Biochemist: An arginine sits amid the helical site on this thioredoxin family protein from Saccharibacillus. What surrounds it?

The target: MRPPQHVRNSVRGQAGTCHLASRFHAGRRPQTRRGGAIAVVRESTERELLGWIEAGERRIIVFGHTPFCGTCRVARRMLEVVEQMNPEIDIYALDLNFAPEFIQKYRVRSTPSLSVFEPGTRGEPRTAYAMQSVPYLLDFIG

The starting binder, an 80-residue minibinder: DKFKKVMKVLDKMVKELEKAAENGADRAEIDKLFDKAQDKITEAIGDARANGDDEDDKKKIRKLLKIFDKVIEIYEKSQQ

Modelled complex:
């Protein structure tokens, strides 16, 4: 499986070199190391995510965060464990300071947030704001 | 057995993190100890999943997630 490329563009920059969705491969992969060899809960741009959500070809899971949010740090660590436990789950981090369209379109009201876009739901996500535990997040994602 | 040894290692890591938090260790030291514990828990979960889906493996995973809840709790307290 090849994860999507992390692109550190400005909010108004283009993610034009990022192609639609890194292919999610159903299958078993080795345990990934945190913060080292393989990025988990990878940072993505608003443009990439909106494009993937609009295509609607696969599940897209978005972790909304900001740099000065202490509870976001804890939530990210929980989501890292979620992703390690379920190799078929890809979680994309989105800095909400640079995501005004995402916020407006999907009514994101708080950080941290976790929005799950199922294929075929026409861009209507399920969103959680309470990042209580890894088991809670596993149940929410489903 | 191997899982029992892992649990003993994790117990030691949690106690080390608790002591560091109580002693007012700086952010970098707390983050290092948290990362070490998280990496060990994640590795152990992966090992349990590689063995299969039986109830014993699920029970091991639940125990590991409870330890992670404890690690999170200690970390949150250290941030206050």
């Amino acid at each position: 499986m090849r994860p999507p490329q992390h692109v550190r563009n400005s909010v108004r920059g283009q993610a034009g070199t990022c192609h639609l969705a890194s292919r999610f491969h159903a299958g078993r992969r080795p345990q990934t190391r945190r913060g080292g060899a393989i990025a988990v809960v990878r940072e993505s741009t608003e443009r990439e995510l909106l494009g993937w959500i609009e295509a609607g070809e696969r599940r897209i899971i978005v972790f909304g965060h900001t740099p000065f949010c202490g509870t976001c740090r804890v939530a990210r660590r929980m989501l890292e464990v979620v992703e390690q436990m379920n190799p078929e789950i890809d979680i994309y981090a989105l800095d909400l300071n640079f995501a005004p369209e995402f916020i407006q379109k999907y009514r994101v009201r708080s950080t941290p947030s976790l929005s799950v876009f199922e294929p075929g739901t026409r861009g209507e996500p399920r969103t959680a704001y309470a990042m209580q535990s890894v088991p809670y997040l596993l149940d929410f994602i489903g | 057995d191997k899982f029992k040894k892992v649990m003993k290692v994790l117990d030691k890591m949690v106690k080390e993190l608790e002591k560091a938090a109580e002693n007012g260790a700086d952010r970098a030291e707390i983050d290092k100890l948290f990362d070490k514990a998280q990496d060990k828990i994640t590795e152990a979960i992966g090992d349990a999943r590689a063995n299969g889906d039986d109830e014993d493996d699920k029970k091991k995973i639940r125990k590991l997630l409870k330890i992670f809840d404890k690690v999170i709790e200690i970390y949150e307290k250290s941030q206050q």

Structural biologist: That is the target's Arg77, with Arg73 nearby and a hydrophobic patch of Val74, Met78, Val81, Met85 and Val134. The binder faces them with its second and third helices. All structures and outcomes here are computed estimates, not measurements.

Biochemist: Taking the binder's replacements step by step, would Ile45Arg outcompete the starting design?

Structural biologist: No, it is predicted to lose badly. Ile45, on helix 2, packs against the target's Met85; with arginine, no reliable pose emerges. A long, charged side chain probably suits that greasy spot poorly.

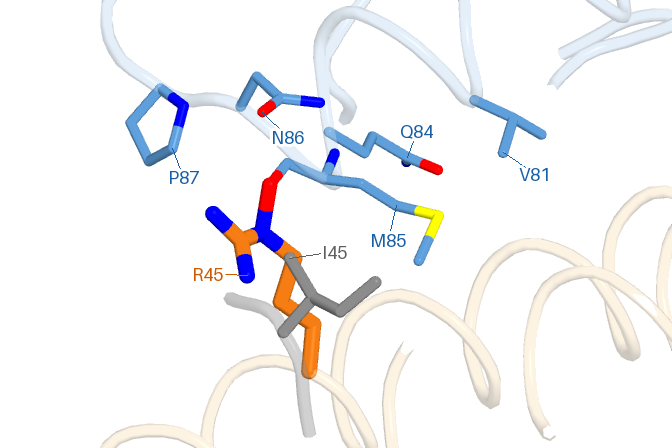
Ile45Arg near the target's Gln84 and Met85, with the old side chain gray, the new one orange and target residues blue. Here and below, any dashes link polar atoms that lie close in one sampled model; the text goes by what most predictions agree on, which may be fewer bonds.

Biochemist: Does Leu65Gln weaken binding?

Structural biologist: Yes, sharply, in the prediction. Leu65, on helix 3, lies against the target's Met85 and Val134, and glutamine leaves the placement uncertain. Those neighbours presumably offer a polar amide little.

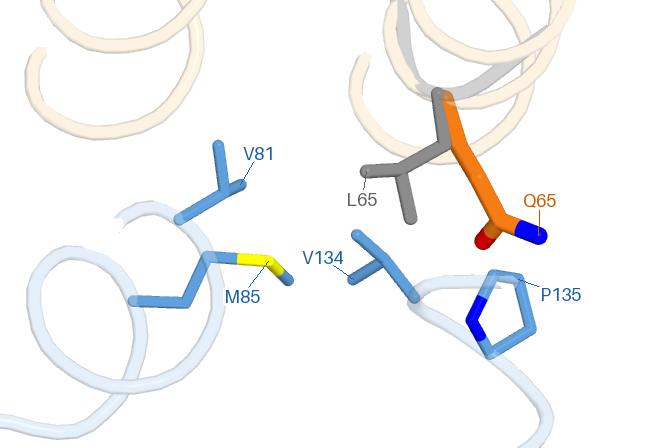
Leu65Gln, overlaid on the earlier pose, near the target's Met85 and Val134.

Biochemist: Do Glu43Ala and Ile45Val together strengthen binding?

Structural biologist: Yes, predicted binding improves, making this the incumbent, our best so far. Position 43 has no lasting target contact either way, while position 45 moves from the target's Met85 to Val81. As the binder shifts, its Asp35 gains a salt bridge to Arg73 and its Asp39 one to Arg77, though its Gln38 loses hydrogen bonds to Arg77 and Glu80. Neither replacement can be credited alone.

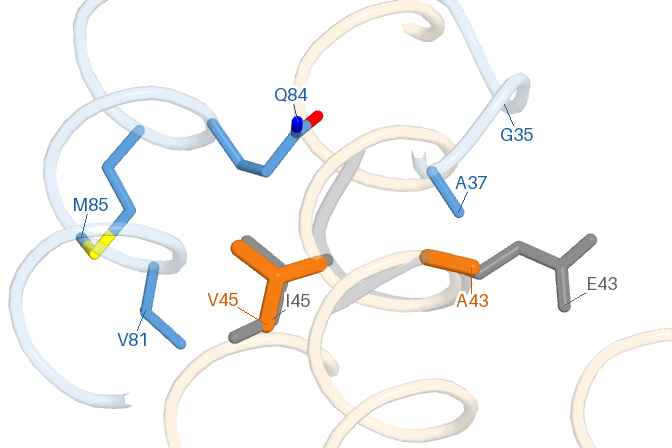
Ile45Val and Glu43Ala, with the target's Val81, Gln84 and Met85.

Biochemist: How does Thr42Val look for binding?

Structural biologist: Promising: modelled binding improves, and the replacement is kept. Both residues rest against the target's Glu80 and Gln84 from helix 2. Trading a hydroxyl for a methyl preserves the shape and may make burial easier.

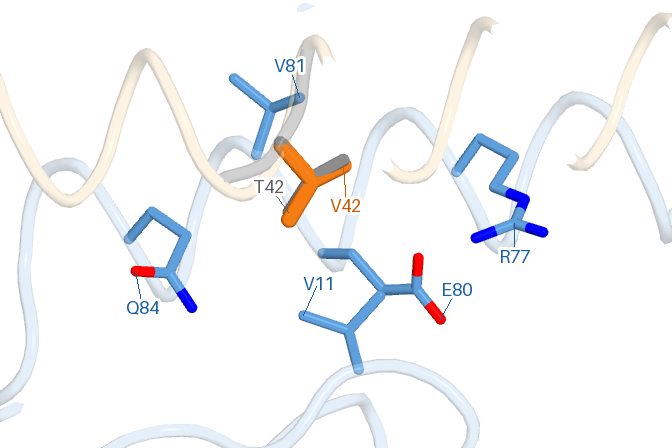
Thr42Val beside the target's Glu80 and Gln84.

Biochemist: Explain what Asn51Arg with Phe68Ile does.

Structural biologist: The pair greatly impairs predicted binding. Position 51 makes no steady contact before or after. Phe68, on helix 3, spans the target's Arg77, Met78, Val81 and Val134, whereas isoleucine reaches only Val81, and the pose moves. Lost packing is the likelier cause, but the replacements aren't separated.

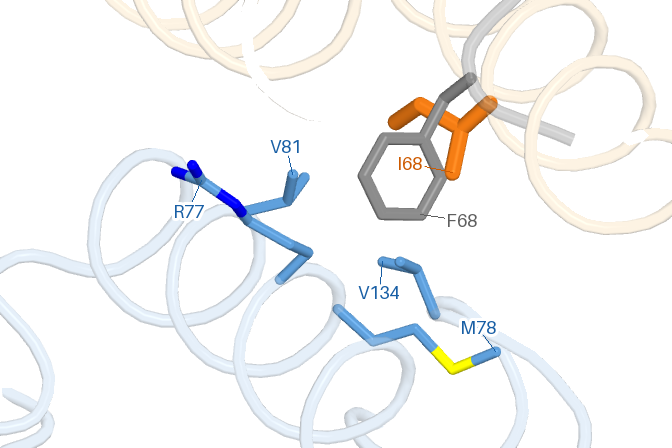
Phe68Ile facing the target's Arg77, Met78, Val81 and Val134.

Biochemist: Would Tyr75Lys outcompete the incumbent?

Structural biologist: No, it is expected to fall far behind. Tyr75, late in helix 3, covers the target's Arg73 and Val74 and hydrogen-bonds to that arginine. Lysine only grazes them, and its positive charge is probably unwelcome there.

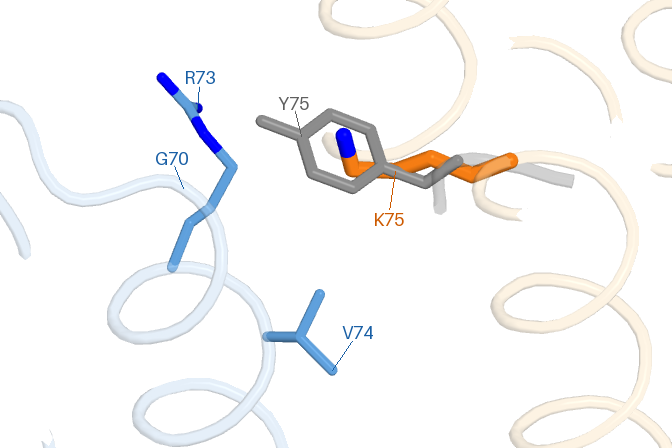
Tyr75Lys beside the target's Arg73 and Val74.

Biochemist: Does Leu65Tyr weaken binding?

Structural biologist: Yes, the computed loss is large. In the incumbent, Leu65 just brushes the target's Val81 and Val134. Tyrosine reaches Met85, Val134 and Pro135, but the binder shifts and its Asp31 and Phe34 lose hold of Arg73. The bulkier ring may lever the interface out of place.

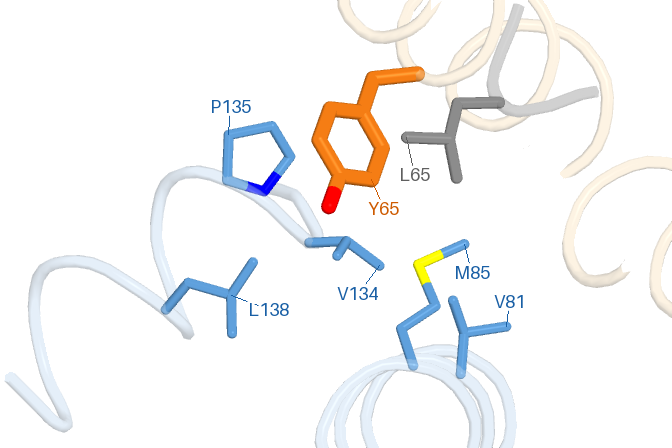
Leu65Tyr near the target's Met85, Val134 and Pro135.

Biochemist: Does Asp31Asn strengthen binding?

Structural biologist: No, predicted binding gets much weaker. Asp31, on helix 2, lies against the target's Arg73 and forms a salt bridge with it. Asparagine keeps only the packing. The missing charge may matter in this design, though that need not be the whole explanation.

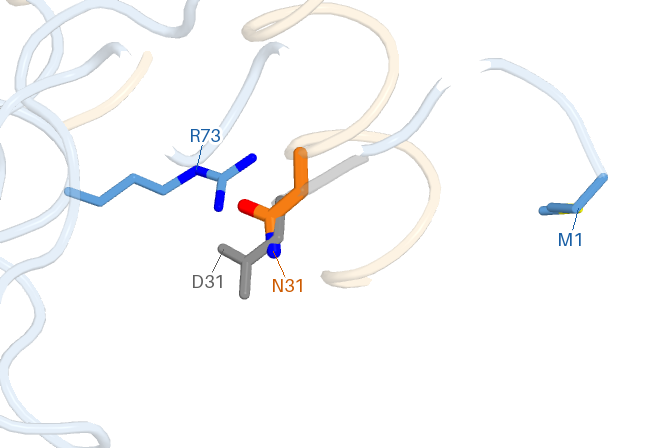
Asp31Asn beside the target's Arg73.

Biochemist: How does Asp31Gln with Gln38Glu look?

Structural biologist: Poor; modelled binding deteriorates severely. Asp31 pairs with the target's Arg73 and Gln38 leans on Arg77, but the variant finds no trustworthy pose. A new acid might clash with the target's nearby Glu80, although blame can't be assigned to either replacement.

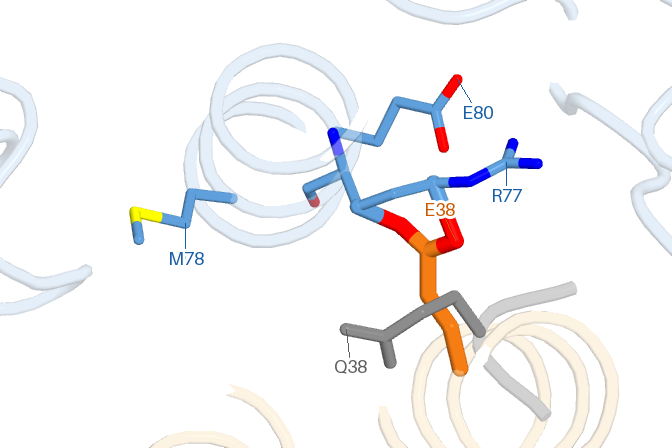
Gln38Glu near the target's Arg77 and Glu80.

Biochemist: Explain what Asp35Glu does.

Structural biologist: It badly impairs predicted binding. Asp35, on helix 2, bridges the target's Arg73 and Arg77; with glutamate, the binder has no dependable placement. The charge is unchanged, so the extra methylene probably misplaces the carboxylate.

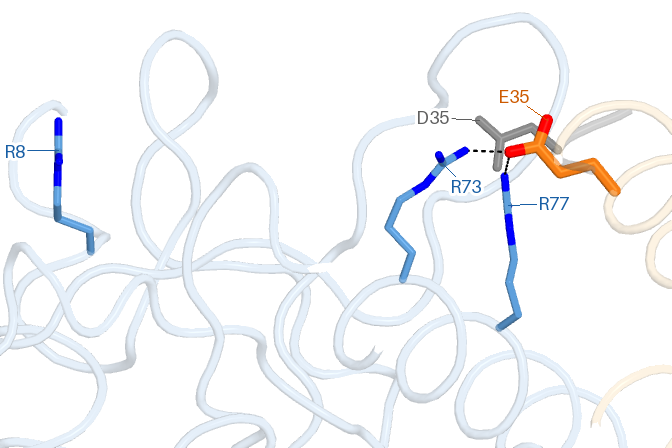
Asp35Glu with the target's Arg73 and Arg77.

Biochemist: Would Gly52Leu outcompete the incumbent?

Structural biologist: No, it would plausibly lose, in the model. The pose shifts, but neither residue steadily touches the target, so contacts don't explain it. This binder loop may need glycine's backbone freedom.

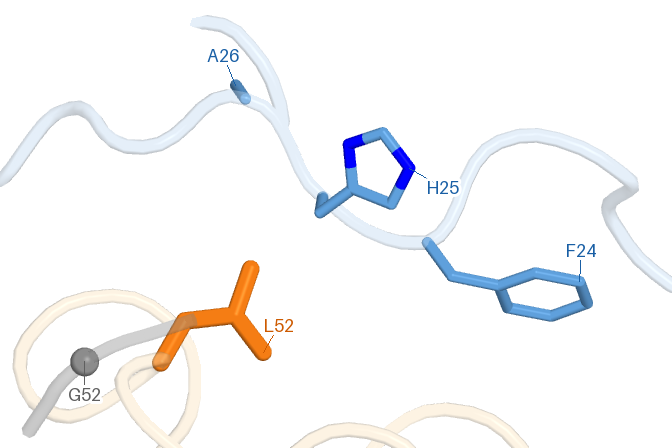
Gly52Leu, with the target's Phe24, His25 and Ala26.

Biochemist: Does Val42Leu weaken binding?

Structural biologist: Yes, heavily, by the prediction. Valine meets the target's Glu80 and Gln84; leucine meets Val81 and Gln84. The binder moves, and its Asp31 and Phe34 again leave Arg73. The longer side chain seems too large here.

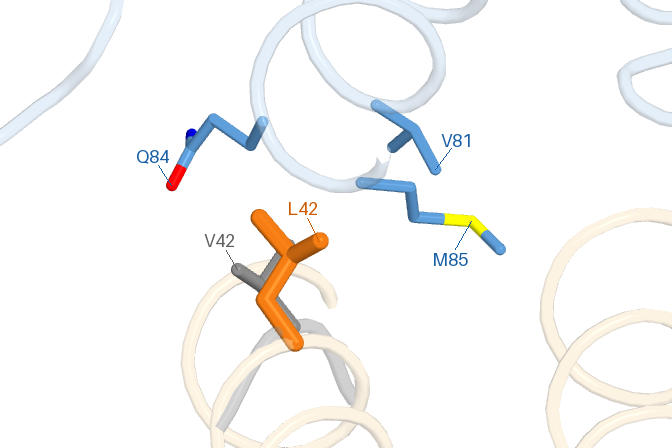
Val42Leu near the target's Val81 and Gln84.

Biochemist: Does Glu76Phe strengthen binding?

Structural biologist: No, computed binding stays about the same, so it isn't kept. Glu76, near the end of helix 3, skims the target's Val74, while phenylalanine settles against Thr71 and Val74. Extra packing at this edge apparently adds little.

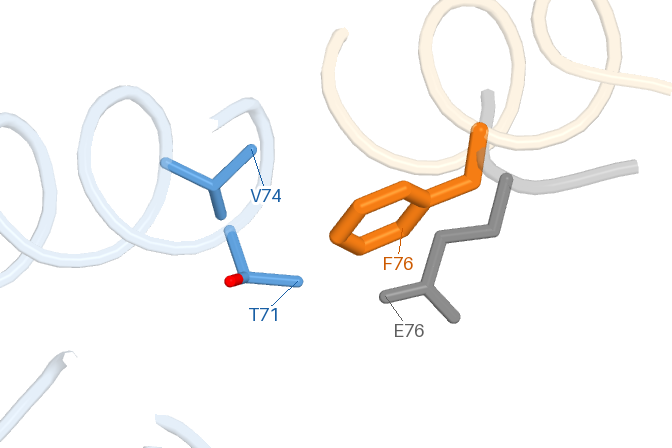
Glu76Phe beside the target's Thr71 and Val74.

Biochemist: How does Phe68Met look?

Structural biologist: Unremarkable, with predicted binding essentially unchanged, and phenylalanine stays. Methionine retains contact with the target's Arg77, Met78, Val81 and Val134. That suggests hydrophobic reach matters more than an aromatic ring.

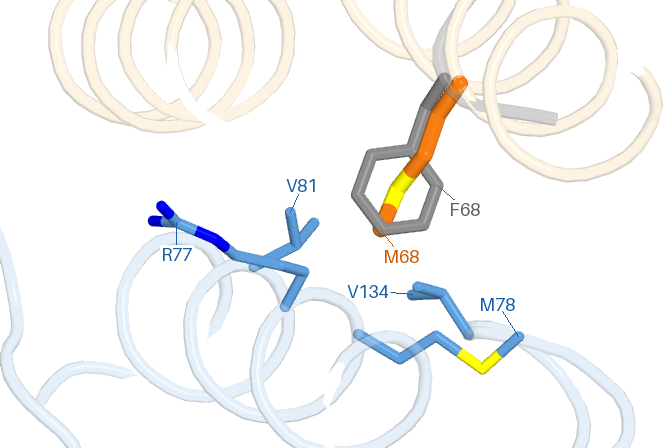
Phe68Met against the target's Arg77, Met78, Val81 and Val134.

Biochemist: Explain what Gln38Ala does.

Structural biologist: It enhances predicted binding and joins the incumbent. Both residues touch the target's Arg77 from helix 2, so the contacts give no clear reason. The pose shifts, and perhaps the smaller side chain lets the helix settle better.

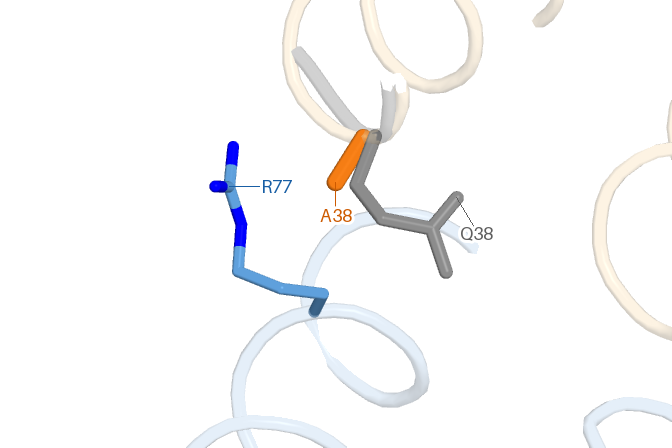
Gln38Ala beside the target's Arg77.

Biochemist: Would Phe68Asp outcompete the incumbent?

Structural biologist: No, it is predicted to lose by a wide margin. Aspartate gains a salt bridge to the target's Arg77 but abandons the packing there and on Met78, Val81 and Val134. The shifted binder also brings its Asp39 near the like-charged Glu80. An ion pair seemingly cannot replace that hydrophobic cover.

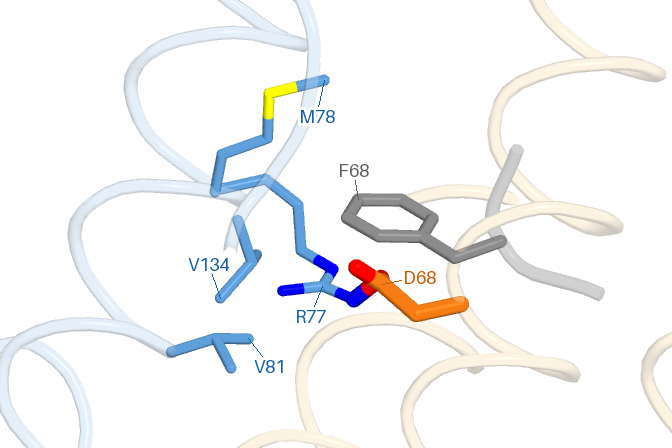
Phe68Asp facing the target's Arg77, Met78, Val81 and Val134.

Biochemist: Does Asp31Gln alone weaken binding?

Structural biologist: No, modelled binding looks unaffected, and Asp31 stays. Glutamine still lies against the target's Arg73, without the salt bridge, so that bridge appears dispensable here. Asparagine's earlier result could reflect its shorter reach or the Gln38 then present; the contacts don't decide.

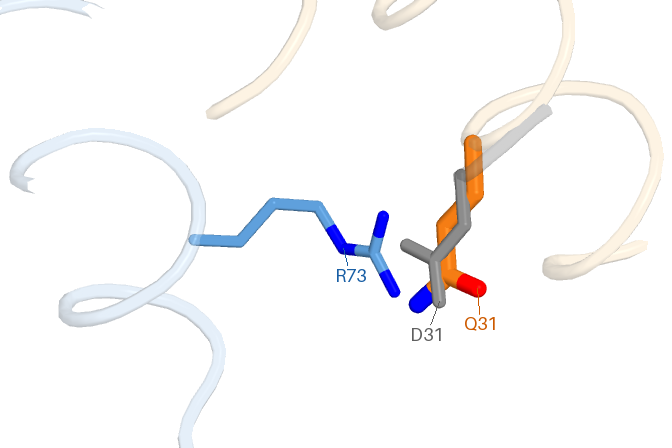
Asp31Gln beside the target's Arg73.

Biochemist: Which design comes out best?

Structural biologist: The one carrying Gln38Ala, Thr42Val, Glu43Ala and Ile45Val. It is predicted to bind far better than the start, with a confidently modelled interface.

Its sequence: DKFKKVMKVLDKMVKELEKAAENGADRAEIDKLFDKAADKIVAAVGDARANGDDEDDKKKIRKLLKIFDKVIEIYEKSQQ

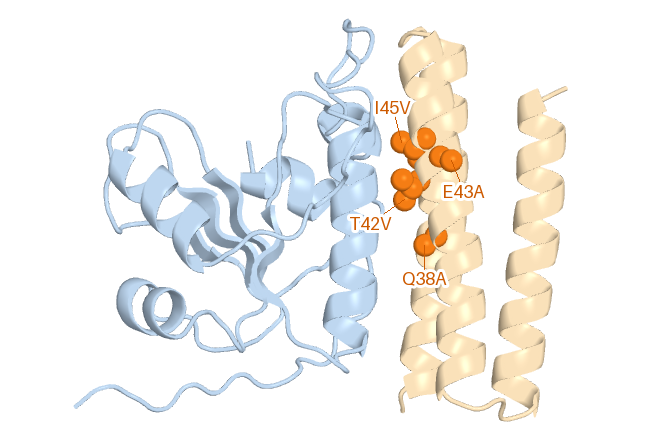
The final complex, with the target pale blue, the binder pale orange and side chains differing from the start as orange spheres.

Biochemist: So what does this target want from a binder?

Structural biologist: The predictions favor acids facing its Arg73 and Arg77: the binder's Asp35 reaches both, supported by Asp31 and Asp39, although glutamine can serve at 31 alongside Ala38. Phe34 and Tyr75 add aromatic packing around the target's Arg73 and Val74.

Along helix 2, they favor compact, nonpolar side chains: Ala38, Val42 and Val45. On helix 3, they favor Leu65 and a long hydrophobe at 68, phenylalanine or methionine. The binder's Ile61 and Ile72 also cover the hydrophobic patch, and its Arg49 hydrogen-bonds to the backbone of the target's Met85.

They argue against charge at binder positions 45 and 68, lysine at 75, glutamine or tyrosine at 65, extra bulk at 42, a longer acid at 35, asparagine at 31 and leucine in place of the loop's Gly52.